A binder for this site has to satisfy two kinds of chemistry at once. One part of the surface is greasy, built from leucines, prolines and a phenylalanine; beside it lies a stretch rich in arginine, with a few acidic residues scattered around. A side chain that suits one part may be wasted on the other. The target is a spore coat protein from bacteria, and the sequence used may be a single domain of it.

Target: MDPCGNLLHLKAIEGFAEVRDVARRYDDDRGRRYCDIFGTVTGDINITYCYPGVITAWHAHRRQYDEWFVIKGALKVGLALPNGDGTYRWTFVVLSEYDGKVLRIPPGVLHGWRNFTNEVAILMYHISEKYNPDDPDELRFTVDEVGADWSTPVK

The binder is a minibinder of 87 residues that meets the target with two helices.

Starting design: HHHHDDDDEDLEEYYEKQEKLYQKIWDELDEDRSELFDKFYAEAVKEAKENGKDDLDDDDIKKLKKKAAQETLKVMLIEFHKELKKA

In silico complex, binder last:
Amino acid sequence: MDPCGNLLHLKAIEGFAEVRDVARRYDDDRGRRYCDIFGTVTGDINITYCYPGVITAWHAHRRQYDEWFVIKGALKVGLALPNGDGTYRWTFVVLSEYDGKVLRIPPGVLHGWRNFTNEVAILMYHISEKYNPDDPDELRFTVDEVGADWSTPVK
Amino acid sequence: HHHHDDDDEDLEEYYEKQEKLYQKIWDELDEDRSELFDKFYAEAVKEAKENGKDDLDDDDIKKLKKKAAQETLKVMLIEFHKELKKA
């Protein structure tokens, strides 16, 4: 089911997440500029410097959604959902500094990243809730538990 | 220069509806969270004693509570997706 089928600038990733264009992008002989990247900000904006070869996975949130934007480099983003029988299904999407896209990850979706390049990548992300130490909003799953194949397919 | 102001309102409305639905489902599931935790914690304590752990120190209790909490949240996540499909 495509919950965003009527939204022209919003594209679904098969029930895992949605991707949209940054609201305002300007390209000219001065440079490439992205404005109003996340729109409404309700929580925190964070930056991760993603070291080459590193995999960070898997996390999910009950109430928080994430919005991800790659400032520099590229990341293989993993998205996963439980099947209900102890197994998982997953998909991957690549986000890069050239995309001009924001990935929105809804509550309940397992997510992670791999920096498959040999340079540091910079991920900027908006989390929709402020951290609550009395009820932390983070579920953790191991790489082995989900079993997704983070390798680059051989062609 | 209009970028379809109606499209921006529609997207924001879509996200608002999604957030309200998701929060409603989690609020309902949270009503049973403590009961699920108590069940999984009791099971973890029972299993530890059956495996020969006669005395549980503070570190043991902390580990068993972490295990029960994780099992609770995983069950709730599965139920969340079941309820979301119904919506």

On the target, Arg62, Arg63 and Arg104 supply positive charge, Glu18, Asp135 and Glu145 supply negative charge, and Leu81, Pro82, Pro107, Leu139 and Phe141 form much of the greasy surface. The binder's helix 1 lies mostly over the arginines and its helix 2 mostly over the greasy patch. Each trial below changes the best design so far, called the reference. Every structure and every change in binding described here is a computational model's prediction; none has been observed in an experiment.

Trial 1 makes the substitutions p.Leu11Asn + p.Tyr15Ala in helix 1. The new design is much less likely to bind, by the model, and the starting design remains the reference. There, binder Leu11 packs against target Leu10, and binder Tyr15 lies against target Arg104. Asn11 keeps no steady contact, and Ala15 only grazes Arg104. A likely reason is lost contact area, since alanine is far smaller than tyrosine and asparagine is a polar replacement beside a leucine. The trial cannot say which loss matters more.

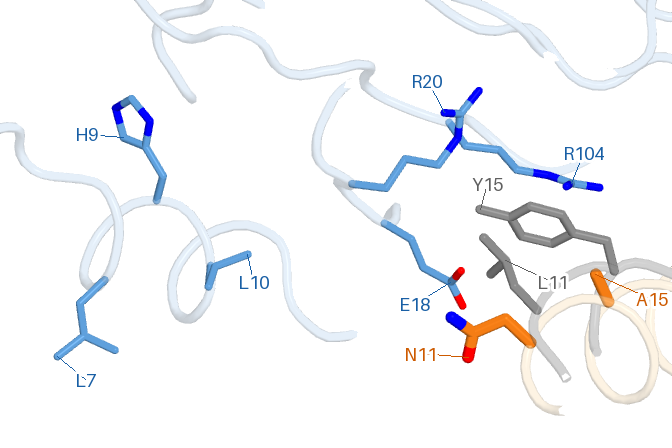
p.Leu11Asn + p.Tyr15Ala, old side chains in gray and new ones in orange, with target residues including Leu10, Glu18 and Arg104 in blue. Each close-up shows one of several predicted models, with close polar atoms joined by dashes; only those that persist from model to model count as bonds in the text.

Trial 2 makes the substitutions p.Tyr22Val + p.His81Asn, one in each helix. By the model this design is less likely to bind, and the reference stands. Binder Tyr22 packs on target Pro106 and Pro107; Val22 reaches only Pro107. Binder His81 touches target Leu81, Pro82 and Gly108 and hydrogen-bonds to the backbone of Gly108, whereas Asn81 keeps only Pro82. A new salt bridge from binder Glu19 to target Arg104 does not make up the difference. The smaller side chains probably cover less of the greasy surface.

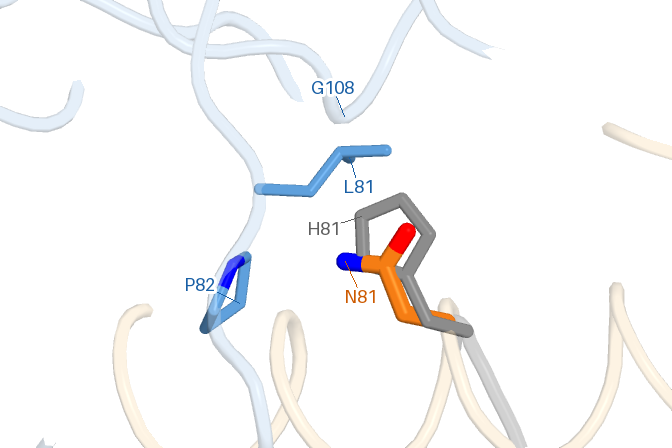
p.His81Asn, with target residues Leu81, Pro82 and Gly108.

Trial 3 makes the substitutions p.Asp10Asn + p.Leu73Arg. The result is a design less likely to bind, by the model, so it is set aside. Binder Asp10 has only a faint contact with target Leu7, which Asn10 loses. Binder Leu73, in helix 2, packs on target Leu139, and Arg73 still does. The contact survives, then, but its character changes: a charged side chain is probably a poorer partner for leucine than another leucine is.

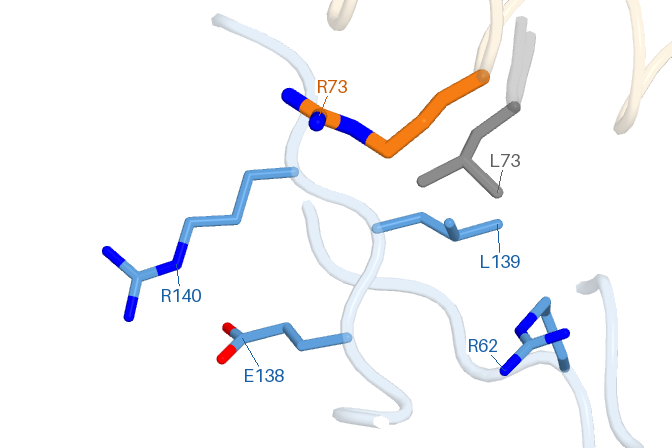
p.Leu73Arg, with target residues Arg62, Glu138, Leu139 and Arg140.

Trial 4 makes the substitutions p.Tyr15Gln + p.Trp26Asn in helix 1. This design is more likely to bind, by the model, and both substitutions carry forward into a new reference. Gln15 still packs on target Arg104, as Tyr15 did. Trp26 packed on target Arg62 and hydrogen-bonded to its backbone. Asn26 keeps both contacts and adds a side-chain hydrogen bond to Arg62, packing on Arg63, and a hydrogen bond from its own backbone to Arg63. Binder Glu19 also forms a salt bridge with Arg104. Compact polar side chains may simply suit this arginine-rich stretch, though the two substitutions are not tested apart.

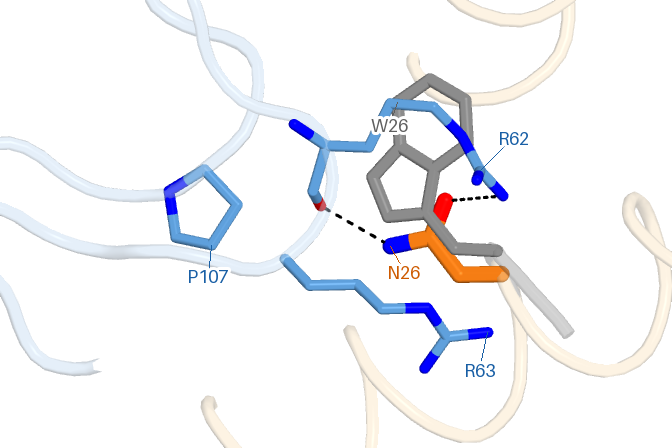
p.Trp26Asn, with target residues Arg62, Arg63 and Pro107.

Trial 5 makes the substitutions p.Phe80Leu + p.His81Asn in helix 2. The model rates the design less likely to bind, and the reference is unchanged. This time Asn81 keeps all the contacts of His81: Pro82, Gly108 and the hydrogen bond to the Gly108 backbone. Binder Phe80, which packed on target Pro107 and Gly108, gives way to a leucine that lies against Arg62 instead. The loss of an aromatic face beside the proline is a possible cause, but the contacts do not clear His81Asn of blame.

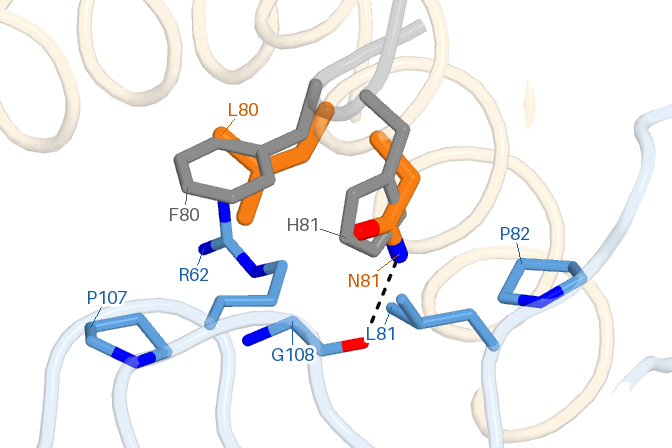
p.Phe80Leu + p.His81Asn, with target residues Arg62, Leu81, Pro82, Pro107 and Gly108.

Trial 6 makes the substitutions p.Asp27Thr + p.Leu77Val. It yields a design much less likely to bind, by the model, and nothing carries forward. Binder Asp27 forms a salt bridge with target Arg63; Thr27 has no steady contact. Binder Leu77 packs on target Pro82, Gly108, Leu139 and Phe141, while Val77 holds only Leu139. Binder Asn26 loses its packing on both arginines as well. Threonine has no charge to offer an arginine and valine is smaller than leucine, so each substitution could plausibly contribute.

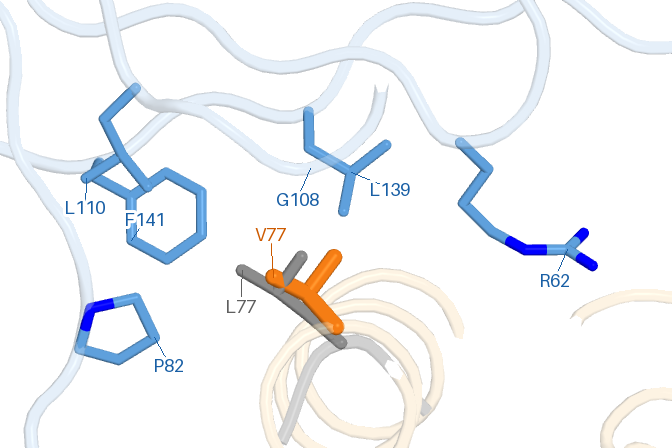
p.Leu77Val, with target residues Arg62, Pro82, Gly108, Leu110, Leu139 and Phe141.

Trial 7 makes the substitutions p.Asp30Asn + p.Leu77Met. Binding becomes much less likely, by the model, and the reference holds. In it, binder Asp30 forms salt bridges with both target Arg62 and Arg63, and Leu77 sits on the greasy patch. For the new pair the model settles on no placement it trusts, so the new contacts cannot be read. Asparagine is close to aspartate in size but neutral, which probably costs the salt bridges; the part played by methionine stays open.

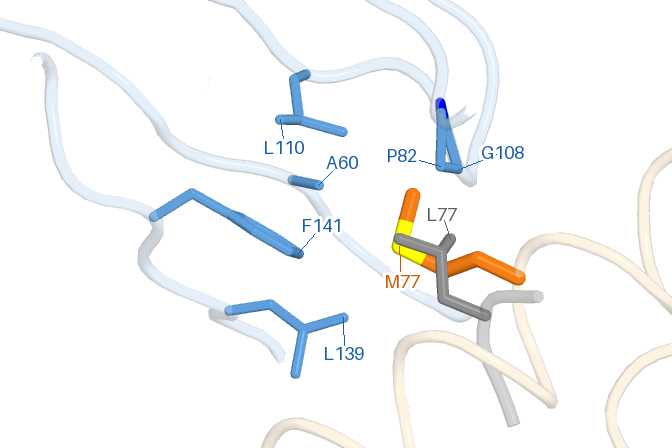
p.Leu77Met, with target residues Ala60, Pro82, Gly108, Leu110, Leu139 and Phe141.

Trial 8 makes the substitutions p.Tyr14Arg + p.Gln23Asp in helix 1. The design is more likely to bind, by the model; it becomes the reference, with both substitutions kept. Binder Tyr14 packs on target Pro3, Cys4, Leu7, Leu10 and Glu18 and hydrogen-bonds to Glu18. Arg14 gives up that broad contact for a salt bridge with Glu18. Gln23 scarcely meets target Arg63, whereas Asp23 forms a salt bridge with it. Some packing on the target prolines is lost nearby. The gain plausibly comes from matching opposite charges, but the trial does not show how the two substitutions share it.

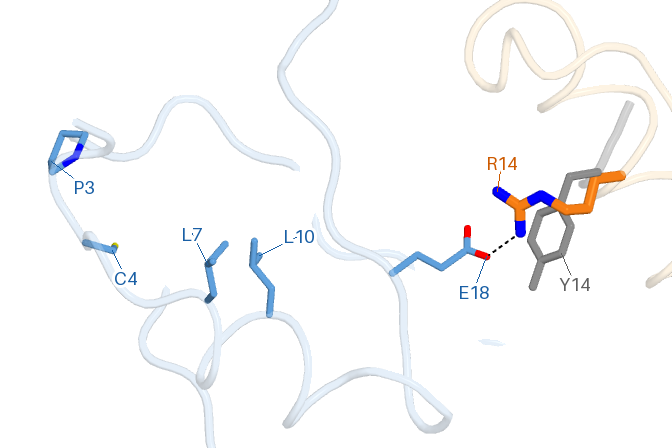
p.Tyr14Arg, with target residues Pro3, Cys4, Leu7, Leu10 and Glu18.

Trial 9 makes the substitutions p.Asp27Trp + p.Gln70Phe. By the model, the design is much less likely to bind, and the reference stays. Asp27 had its salt bridge with target Arg63, and binder Gln70 hydrogen-bonded to the backbone of target Glu138 and Arg140. No reliable pose emerges for the variant. Neither new side chain can replace what was there, it seems: tryptophan is uncharged, and phenylalanine's side chain cannot form an ordinary hydrogen bond.

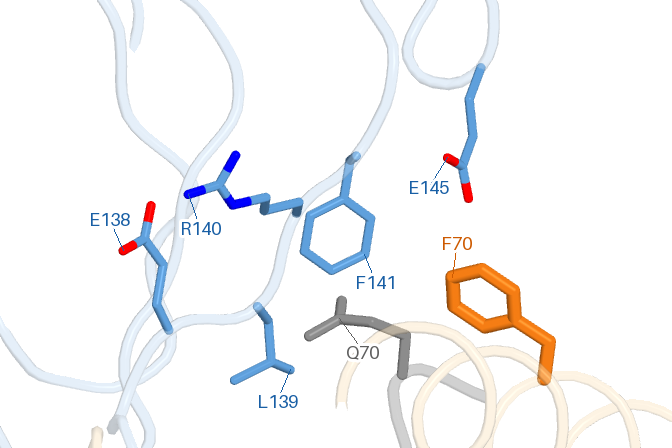
p.Gln70Phe, the variant laid onto the earlier design's pose, with target residues Glu138, Leu139, Arg140, Phe141 and Glu145.

Trial 10 makes the substitutions p.Asp30Ser + p.Gln70Tyr. Again the model finds binding much less likely, and the reference is kept. Asp30 bridges target Arg62 and Arg63, and Gln70 holds the backbone of Glu138 and Arg140. The variant's own contacts are unknown, for want of a trustworthy pose. Serine is polar but neutral, so losing the charge is a reasonable suspect. Tyrosine can still hydrogen-bond, and its effect is unclear.

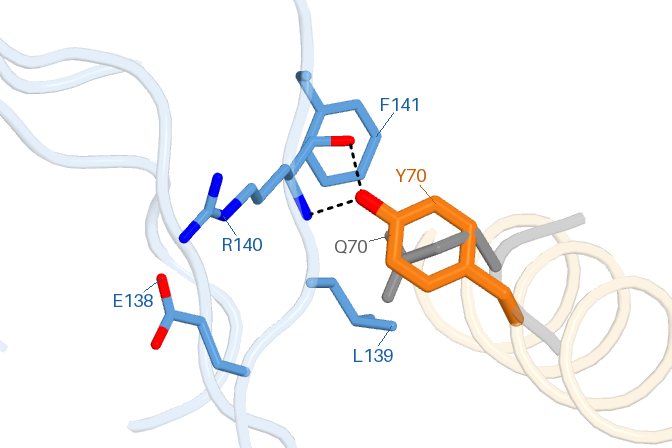
p.Gln70Tyr, with target residues Glu138, Leu139, Arg140 and Phe141.

Trial 11 makes the substitutions p.Arg33Leu + p.Phe80Tyr. The model predicts a design much less likely to bind, which is not carried forward. Binder Arg33 forms a salt bridge with target Asp135, although it also sits near the like charge of Arg62. Phe80 now makes only slight contact with target Pro107 and Gly108. The variant's placement is too uncertain to interpret. Leucine cannot pair with an aspartate, which may outweigh any relief from the repulsion.

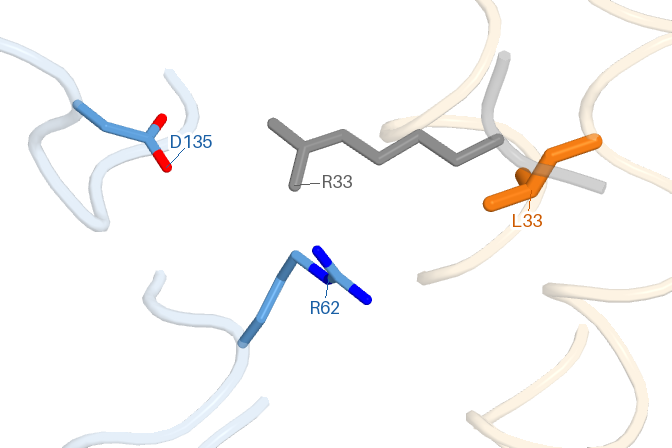
p.Arg33Leu, with target residues Arg62 and Asp135.

Trial 12 makes the substitutions p.Asp30Ala + p.Lys74Arg. Binding is much less likely, by the model, and the reference does not change. Asp30 has its two salt bridges; binder Lys74 packs on target Phe141, forms a salt bridge with Glu145 and hydrogen-bonds to the backbone of Arg140. The model offers no dependable pose to compare. Arg74 keeps the positive charge while Ala30 discards a negative one, so the loss at position 30 is the easier to rationalize, though not proven.

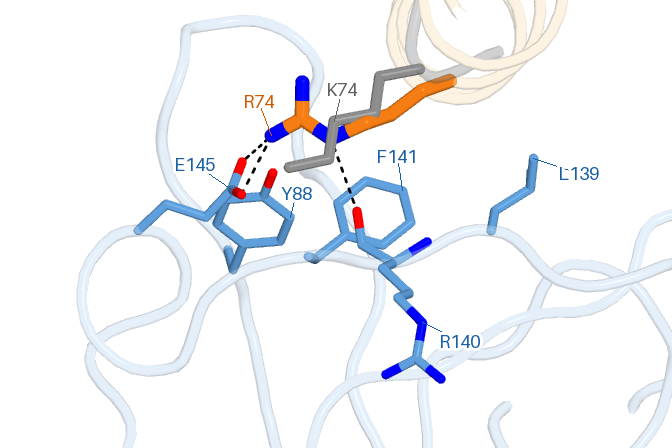
p.Lys74Arg, with target residues Tyr88, Leu139, Arg140, Phe141 and Glu145.

Trial 13 makes the substitutions p.Asp27Glu + p.Asp30Gln. This design too is much less likely to bind, by the model, and is dropped. In the reference, Asp27 pairs with target Arg63, and Asp30 with Arg62 and Arg63. Where the new side chains go is not resolved. Glutamate keeps the charge on a longer side chain, while glutamine is neutral; the lost charge at position 30 is the simpler explanation, but the longer reach at 27 might also do harm.

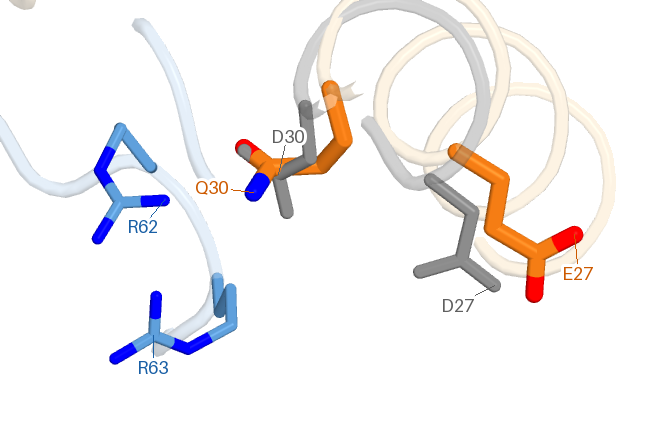
p.Asp27Glu + p.Asp30Gln, with target residues Arg62 and Arg63.

Trial 14 makes the substitutions p.Leu77Phe + p.His81Phe in helix 2. The model makes it much less likely to bind, and the reference remains. Oddly, Phe77 touches more of the target than Leu77 did, adding Ala60, Pro82 and Leu110 to Gly108, Leu139 and Phe141. Phe81, however, gives up Pro82 and Gly108 for Leu81, along with the hydrogen bond to the Gly108 backbone, which its side chain cannot make. That loss may contribute; the count of greasy contacts clearly does not predict the result.

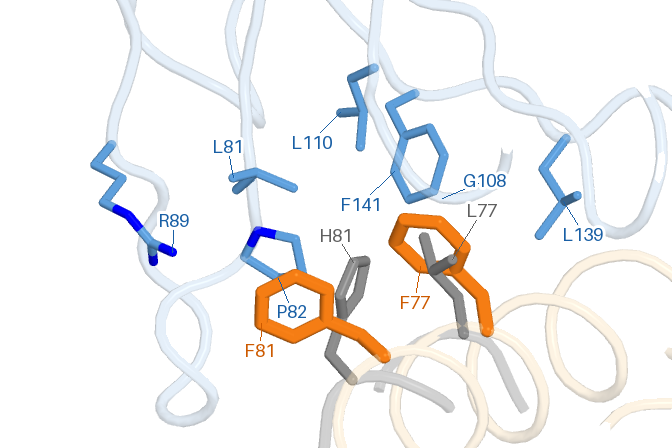
p.Leu77Phe + p.His81Phe, with target residues Leu81, Pro82, Arg89, Gly108, Leu110, Leu139 and Phe141.

Trial 15 makes the substitutions p.Tyr22Met + p.Asp30Gln. It leaves a design much less likely to bind, by the model, and the reference is retained. Tyr22 packs on target Pro107, and Asp30 holds its pair of arginines. Once more there is no pose firm enough to show what replaces them. Loss of the negative charge at position 30 is a likely factor, and the exchange of an aromatic ring for methionine cannot be judged separately.

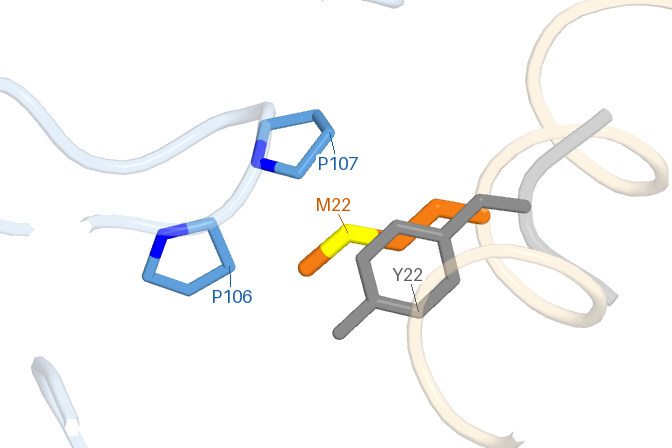
p.Tyr22Met, with target residues Pro106 and Pro107.

The best design is therefore the one from trial 8, which carries p.Tyr14Arg + p.Tyr15Gln + p.Gln23Asp + p.Trp26Asn. By the model, it is far more likely to bind than the starting design, and its interface is predicted with confidence.

Final design: HHHHDDDDEDLEERQEKQEKLYDKINDELDEDRSELFDKFYAEAVKEAKENGKDDLDDDDIKKLKKKAAQETLKVMLIEFHKELKKA

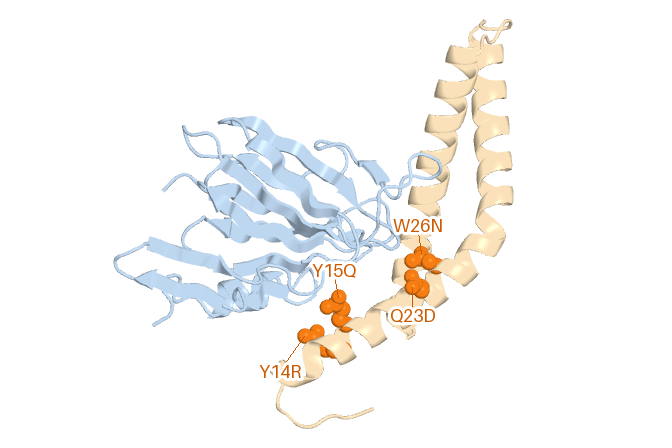
The whole final complex, target in pale blue and binder in pale orange, with the side chains that differ from the start as orange spheres.

What this target wants, as far as the predictions go, is charge matched on helix 1 and a close greasy fit on helix 2. Facing target Arg62 and Arg63, they favor aspartate at binder positions 23, 27 and 30 and asparagine at 26. Position 30 is the most consistent: asparagine, serine, alanine and glutamine all appear in much weaker designs, though always beside a second substitution. At 27, even glutamate falls in a losing pair. Arginine at 14 suits target Glu18, arginine at 33 suits Asp135, and glutamine at 15 serves against Arg104 where alanine appears too small.

On helix 2, the predictions favor leucine at 73 and 77, glutamine at 70, lysine at 74, phenylalanine at 80 and histidine at 81. Valine, methionine and phenylalanine at 77 all sit in losing designs, as do asparagine and phenylalanine at 81. Tyrosine at 22, facing the prolines, also looks worth keeping. The things to avoid are neutral side chains opposite the arginines, charge set against Leu139, and extra greasy bulk added for its own sake. Because every trial changed two residues, these are preferences to test one at a time, not settled rules.